A surface rich in methionine is an awkward thing to bind: its side chains are greasy but flexible, and offer little fixed shape. This site on GRFL_3527, a nucleoid-associated protein from Christiangramia, was largely helical and mixed methionines with other nonpolar, polar and charged residues. The binder was a 75-residue miniprotein with two helices joined by a loop. All structures and binding effects described here were computed, not measured in a laboratory.

Target sequence: MFGDMMGMMNKIKEAQEKVEATKERMKTVMIDESSSDGLLKVTVNANREIKSINVADELMDDKEQLEDYLILTLNKALSRASEINEREVAAAAKDGMPDIPGLDMFK

Starting binder: SSESEEEAAEEDIKLEIEMIKEFRRFISRLIRILKENKKNNPNSPVIDEVIDILYSLKKQLKEMLKELEEELEDS

Folding the sequences together gives this model.
Amino acid sequence: MFGDMMGMMNKIKEAQEKVEATKERMKTVMIDESSSDGLLKVTVNANREIKSINVADELMDDKEQLEDYLILTLNKALSRASEINEREVAAAAKDGMPDIPGLDMFK
Amino acid sequence: SSESEEEAAEEDIKLEIEMIKEFRRFISRLIRILKENKKNNPNSPVIDEVIDILYSLKKQLKEMLKELEEELEDS
């Protein structure tokens, strides 16, 4: 009992540490996205922080078009960032869960 | 000698109670971290599953604490 409990507690502690480390690592994972014509390029990280925006001269002549490009391209980049973040954090958390002994302990 | 054996048994129960309490605190910290992550990623079914497992484990540990504390009180 104590040995099994200590093993599970160590796994939960390791999962907490791995989740925290994964959340920090997400800040260094970069996502590059562009408009279909390549006139707007953005870079965000997996922590949903915008790192750069590169605007082609052609877009500078039409303010409304630039605003539409920004909304579309940034939202696509941030959506990809959220998907990566969720997958990595979930994987780190699930890796530390006991092999369904919680279901056995339910009984 | 009988008094000494009873004191050793009570000390063992107290140690087990403290370990279970510590385990429940680790579980609570992990639940908090995962719930905070969900604020940024609300559609997270794998994280929801993990949180459910952790709550179930925490509940089982609470029942174990109740039984151990009753055993200590009866002695």

Mutations were always in the binder, and the residues they contacted belong to the target.

The first mutant was Leu30→Ala, in the first helix, where leucine rested against the target's Gln16. Predicted binding was sharply reduced. No reliable bound arrangement emerged, suggesting that a methyl group was too small to support this part of the interface.

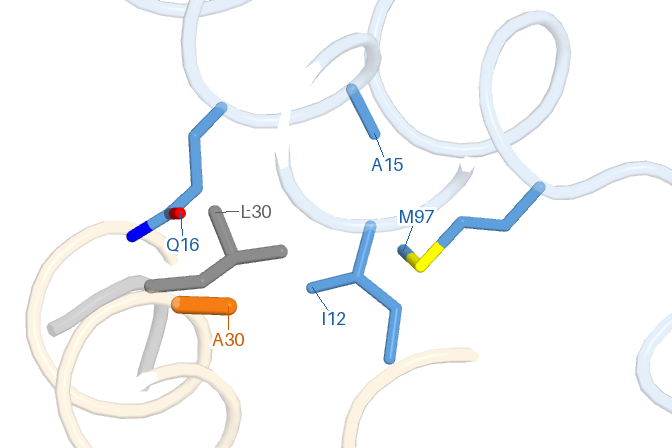
Leu30→Ala near the target's Ile12, Ala15, Gln16 and Met97, with the old side chain gray, the new one orange and target residues blue. Only one of the repeated predictions is pictured each time, with dashes for its possible hydrogen bonds; the text goes by what most predictions agree on, which may be fewer bonds.

Met19→Leu and Phe26→His came together, also in the first helix. The methionine touched Phe2, Met5 and Met6, and the phenylalanine Met9 and Lys13. Predicted binding improved, and this became the current lead. Leu19 met Met5, Met6 and Met9, while His26 kept the old ring's partners. Leucine's lower flexibility may have helped, but neither mutation was tested alone.

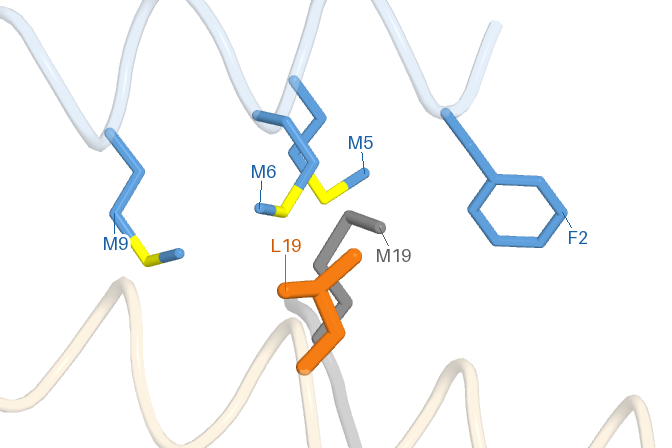
Met19→Leu beside the target's Phe2, Met5, Met6 and Met9.

Leu19→Ile with Phe23→Lys altered that leucine and a ring one turn along, which lay against Met5, Met8, Met9 and Ile12. The pair was computed to be highly unfavorable, and the complex could not be modelled with confidence. Burying a charge among methionines was a likely cost, though isoleucine may have contributed.

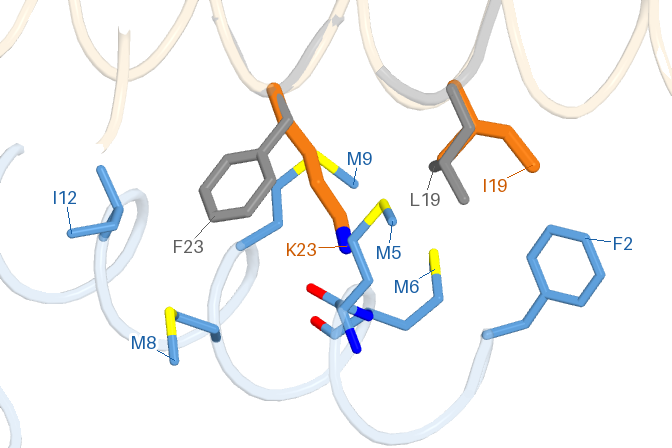
Phe23→Lys and Leu19→Ile, overlaid on the earlier design's pose, near the target's Met5, Met8, Met9 and Ile12.

Glu16→Ser and His26→Gly shortened side chains that touched Phe2 and the Met9–Lys13 pair, respectively. Predicted binding fell steeply, again with no dependable placement. Glycine offers no side chain and destabilizes helices, which could explain this, although serine's share was unknown.

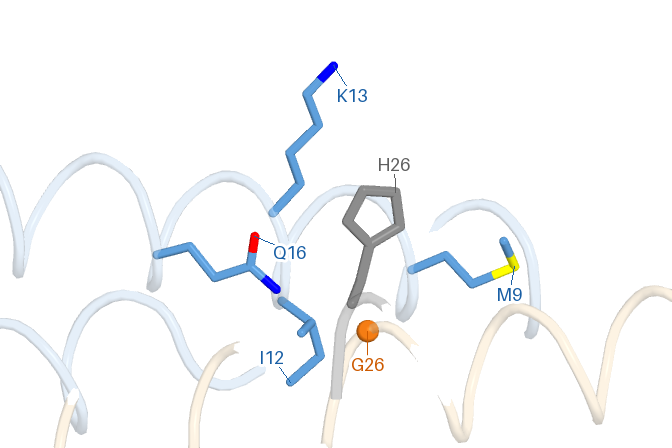
His26→Gly near the target's Met9, Ile12, Lys13 and Gln16.

Leu30→Phe replaced a leucine that, in the current lead, contacted Ala15 and Gln16. This was computed to be favorable and was carried forward. The ring kept both partners and reached Val19, Ala93 and Met97, apparently filling space between two target helices that smaller side chains left open. The binder's Ser44 also gained a hydrogen bond to the target's Glu86.

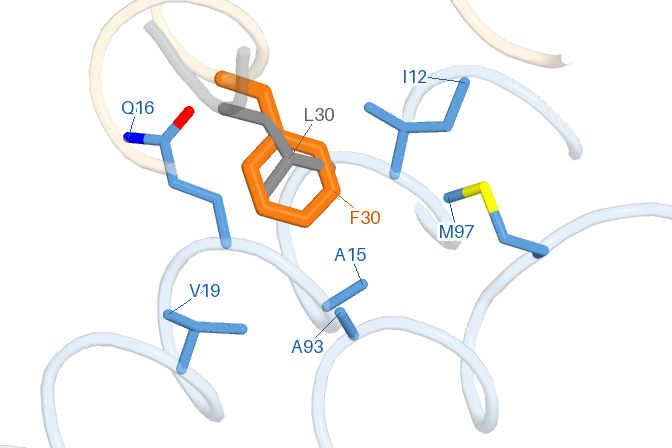
Leu30→Phe among the target's Ala15, Gln16, Val19, Ala93 and Met97.

Next came Glu16→Gln and His26→Val. The glutamate now only grazed Met1 and Met5, while the histidine still touched Met9 and Lys13. Predicted binding was improved, making this the current lead. The binder's Gln16 settled against Phe2, and Val26 added Ile12 to its partners. Losing a charge and gaining a compact nonpolar group both plausibly suited this greasy patch, so the credit could not be divided.

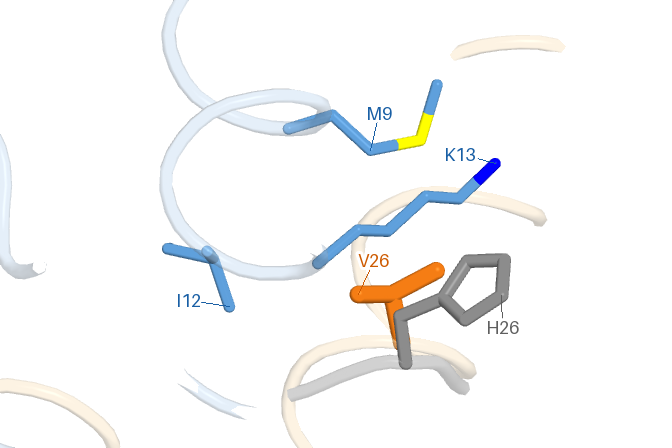
His26→Val beside the target's Met9, Ile12 and Lys13.

Ile20→Val trimmed a first-helix contact with Met5. Predicted binding was essentially unchanged, and the current lead stayed. Valine still reached Met5, so the extra carbon seemed dispensable.

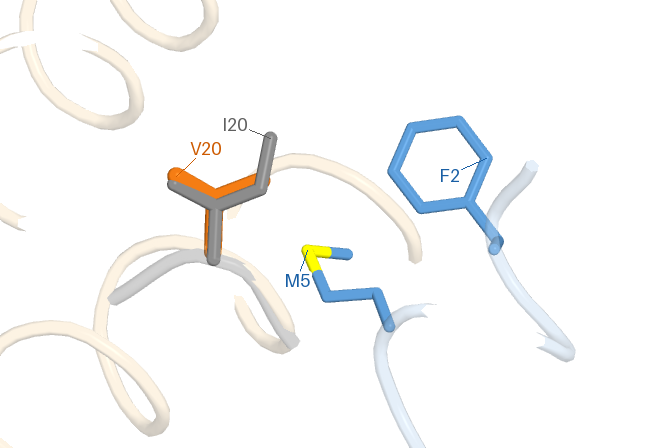
Ile20→Val near the target's Phe2 and Met5.

In the second helix, Gln60→Met replaced a residue that just brushed Gly102. The computed effect was neutral. Methionine found the target's Met1, but a contact with a presumably mobile chain end may be worth little.

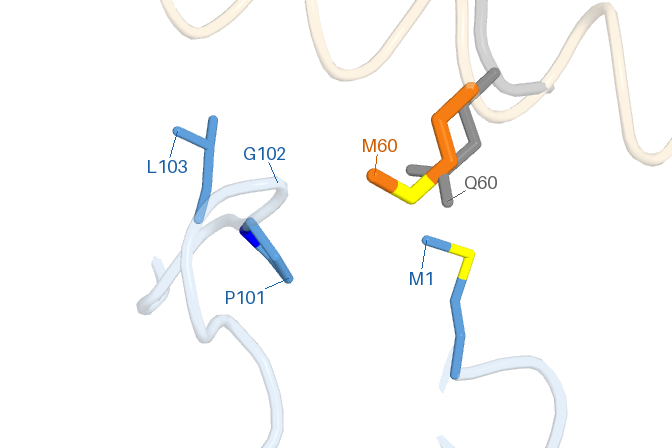
Gln60→Met near the target's Met1, Pro101, Gly102 and Leu103.

Asn43→Pro changed a loop residue with only slight contact to Glu86, and Met64→Leu a second-helix residue touching Met1. Together they left predicted binding about the same. Pro43 had no lasting partner, and Leu64 switched to Phe106. The binder's loop gained contacts while its Val26 and Phe30 lost the target's Ile12, perhaps an even trade.

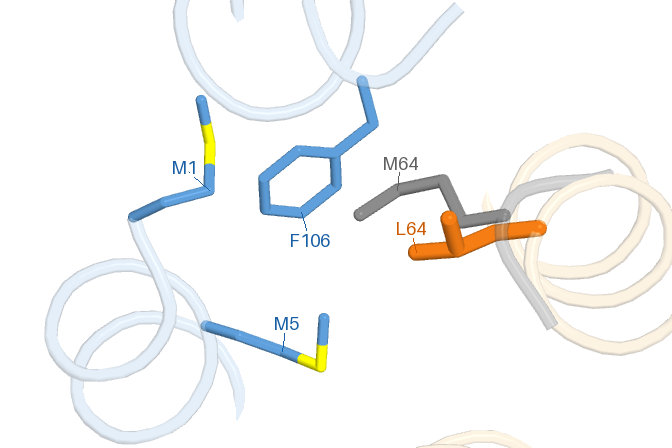
Met64→Leu near the target's Met1, Met5 and Phe106.

Phe23→Asn and Ile53→Leu altered the ring lying on Met5, Met8, Met9 and Ile12, and a second-helix residue skimming Met97 and Ile100. Predicted binding was reduced. Asn23 retained only Met9, and Leu53 remained marginal. As in the lysine mutant, losing the large nonpolar ring was the likelier cause.

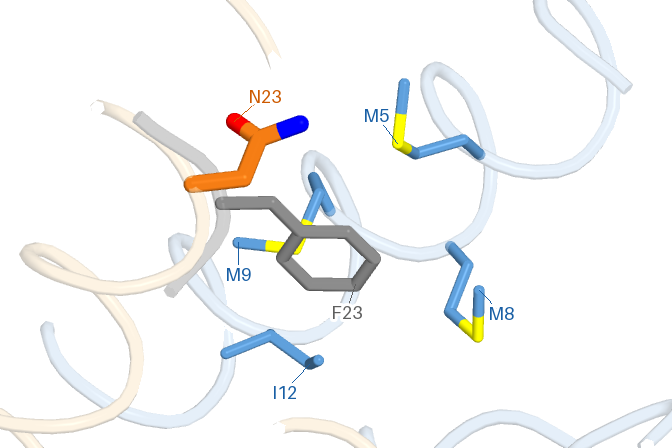
Phe23→Asn beside the target's Met5, Met8, Met9 and Ile12.

Leu19→Phe was paired with Ser44→Lys. The leucine now touched Phe2, Met5 and Met6, and the loop serine hydrogen-bonded to Glu86. The result was computed to be strongly unfavorable. Phe19 added Met9, but Lys44 lay against Glu86 without the hydrogen bond, and the binder's Asn41 exchanged its bond to the target's Asn85 for one to Ser82. A disturbed loop or a crowding ring could have been responsible.

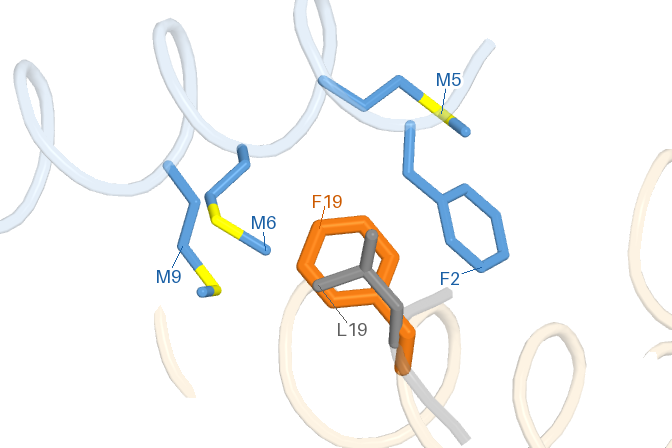
Leu19→Phe among the target's Phe2, Met5, Met6 and Met9.

Arg24→Ile changed a first-helix residue with no persistent target contact. Predicted binding did not shift appreciably, and isoleucine found no partner either.

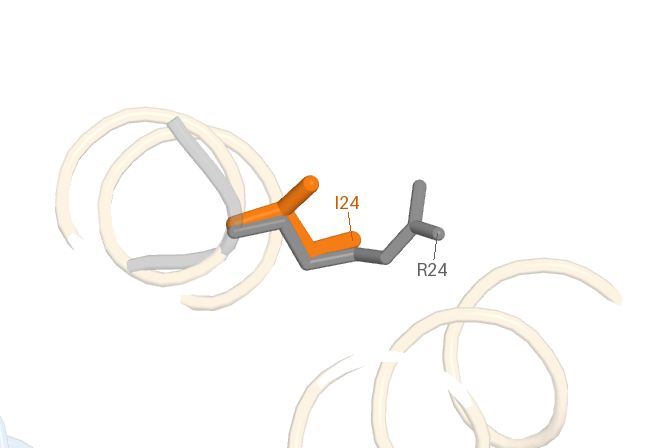
Arg24→Ile, with no target residue close enough to draw.

Asp74→Ala removed a charge near the binder's C-terminus, clear of the target. This was computed to be neutral. Alanine likewise stayed out of the interface.

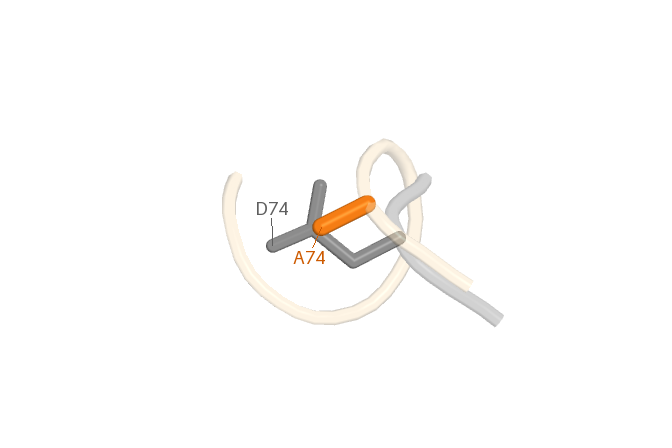
Asp74→Ala, with no target residue within drawing range.

Asn40→Lys sat at the end of the first helix, where a backbone hydrogen bond reached Arg48. Predicted binding held steady. The bond survived, as might be expected for one made through the main chain.

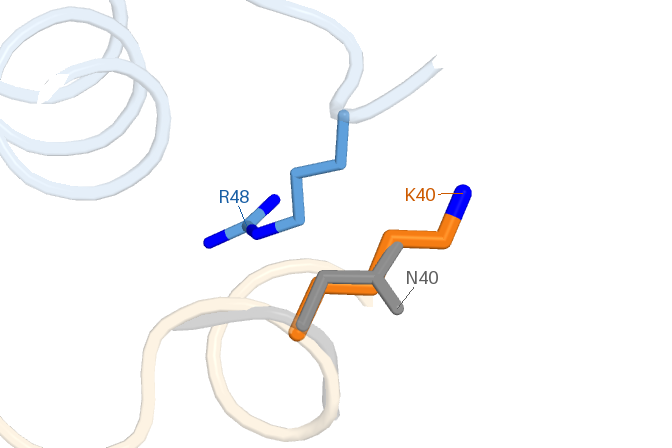
Asn40→Lys beside the target's Arg48.

Asn41→Gln and Val50→Ile each added a carbon. The loop asparagine hydrogen-bonded to Arg48 and Asn85 and touched Glu86; the second-helix valine met Ala93 and Met97. The pair reduced predicted binding. Gln41 bonded to Ser82 instead, Ile50 lost Ala93, and the binder's Ser44 lost Glu86. The larger side chains probably upset a close fit, despite new contacts elsewhere.

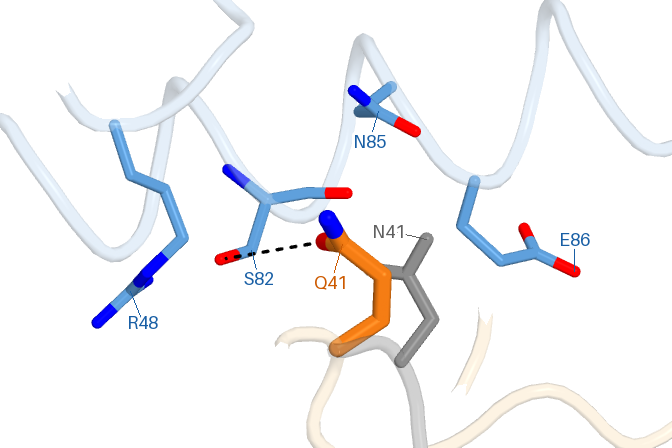
Asn41→Gln near the target's Arg48, Ser82, Asn85 and Glu86.

Arg29→Gln and Phe30→Trp changed neighbors, the arginine lying on the target's Gln16 and the ring on Ile12, Ala15, Gln16, Val19 and Ala93. A large reduction in predicted binding followed. Gln29 scarcely reached its partner, while tryptophan kept all of phenylalanine's. The indole may have been too bulky, but the contacts alone did not explain so large a loss.

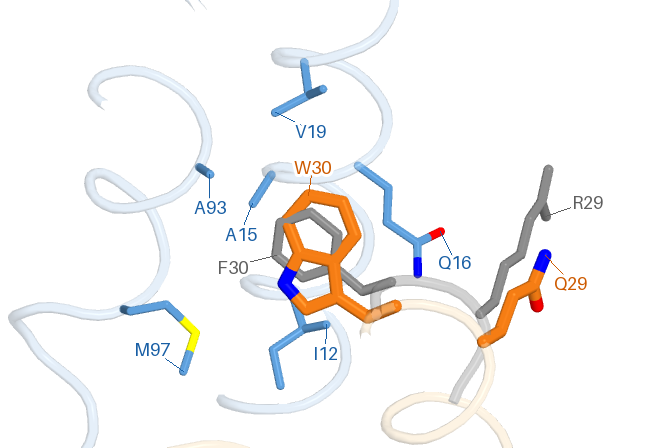
Phe30→Trp and Arg29→Gln near the target's Ile12, Ala15, Gln16, Val19 and Ala93.

In the second helix, Glu49→Asp changed a residue with no regular partner, and Leu54→Phe one that touched Met97. The combination was computed to be very unfavorable. Asp49 remained unengaged and Phe54 added Ile12 and Pro98, yet the binder's Asn41 and Ser44 lost their hydrogen bonds to the target's Arg48 and Glu86, respectively. The ring may have shifted the binder, or aspartate weakened its helix.

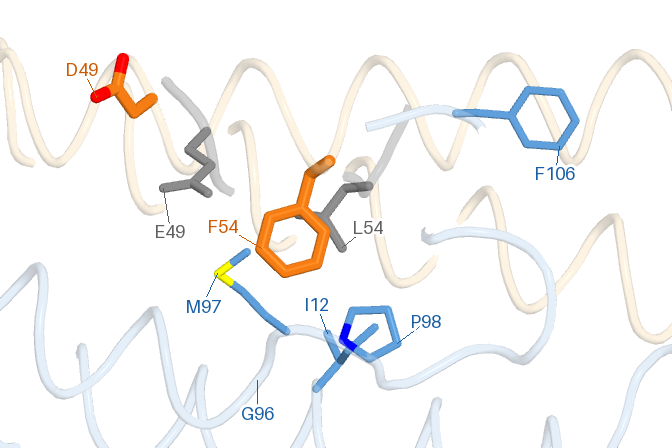
Leu54→Phe and Glu49→Asp, with the target's Ile12, Met97 and Pro98.

Leu19→Gln and Asn40→Asp altered the contact with Phe2, Met5 and Met6 and the residue whose backbone bonded to Arg48. Predicted binding was roughly unchanged. Gln19 kept only Met6, and Asp40 preserved the bond. Position 19 apparently tolerated a polar group, unless aspartate's charge near the arginine offset a loss.

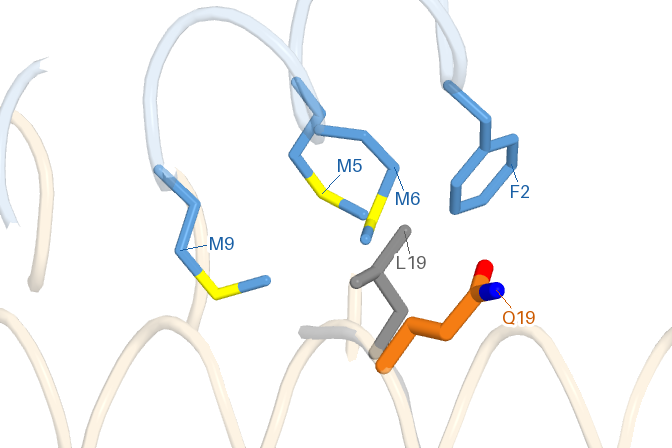
Leu19→Gln near the target's Phe2, Met5, Met6 and Met9.

Arg29→Ser with Phe30→Leu shrank the arginine on the target's Gln16 and the ring reaching from Ile12 across to Ala93. Predicted binding declined. Ser29 hydrogen-bonded to Gln16, but Leu30 retained only Ile12 and Gln16. That agreed with the earlier advantage of phenylalanine over leucine, though losing the arginine may also have mattered.

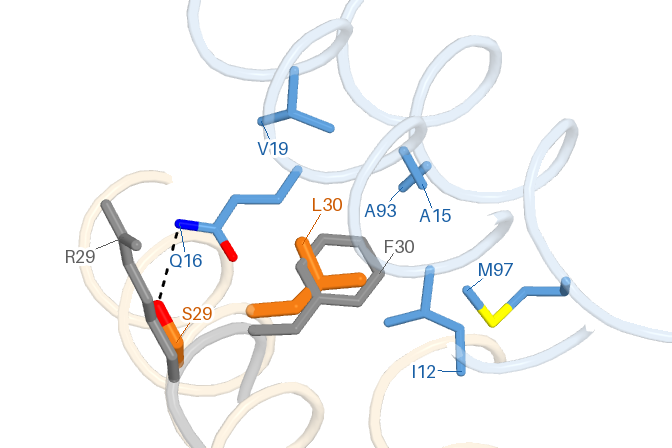
Phe30→Leu and Arg29→Ser near the target's Ile12, Gln16, Val19 and Ala93.

The best design overall carried Glu16→Gln, Met19→Leu, Phe26→Val and Leu30→Phe. Its predicted binding was greatly improved over the start, and its interface was modelled with confidence.

Final binder: SSESEEEAAEEDIKLQIELIKEFRRVISRFIRILKENKKNNPNSPVIDEVIDILYSLKKQLKEMLKELEEELEDS

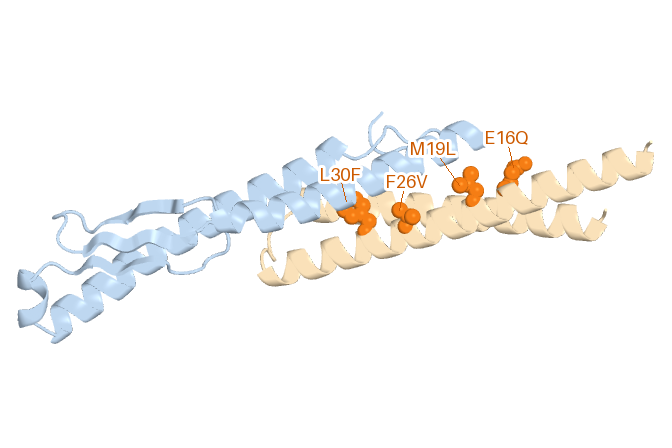
The final complex, with the target pale blue, the binder pale orange and side chains that differ from the start as orange spheres.

The predictions favored a nonpolar stripe along the binder's first helix: Phe23 on the target's methionines, a compact Val26 by Ile12, and Phe30 bridging two target helices. Position 30 had the clearest evidence, with phenylalanine ahead of leucine and alanine far behind. Binder Gln16 and Leu19 suited the area around the target's Phe2, though both arrived in paired mutations. In the loop, the predictions favored keeping short polar Asn41 and Ser44 for the target's Arg48, Asn85 and Glu86, and in the second helix, modest aliphatic Val50 and Leu54 against its Met97. Binder positions 20, 24, 40, 60 and 74 accepted the substitutions tried.

The choices to avoid, mostly inferred from paired mutations, were polar or charged residues at binder position 23, glycine at 26, tryptophan at 30, longer side chains at 41 and 44, and added bulk at 19, 50 or 54. Extra contacts did not reliably improve predicted binding, particularly when the loop's hydrogen bonds were disturbed.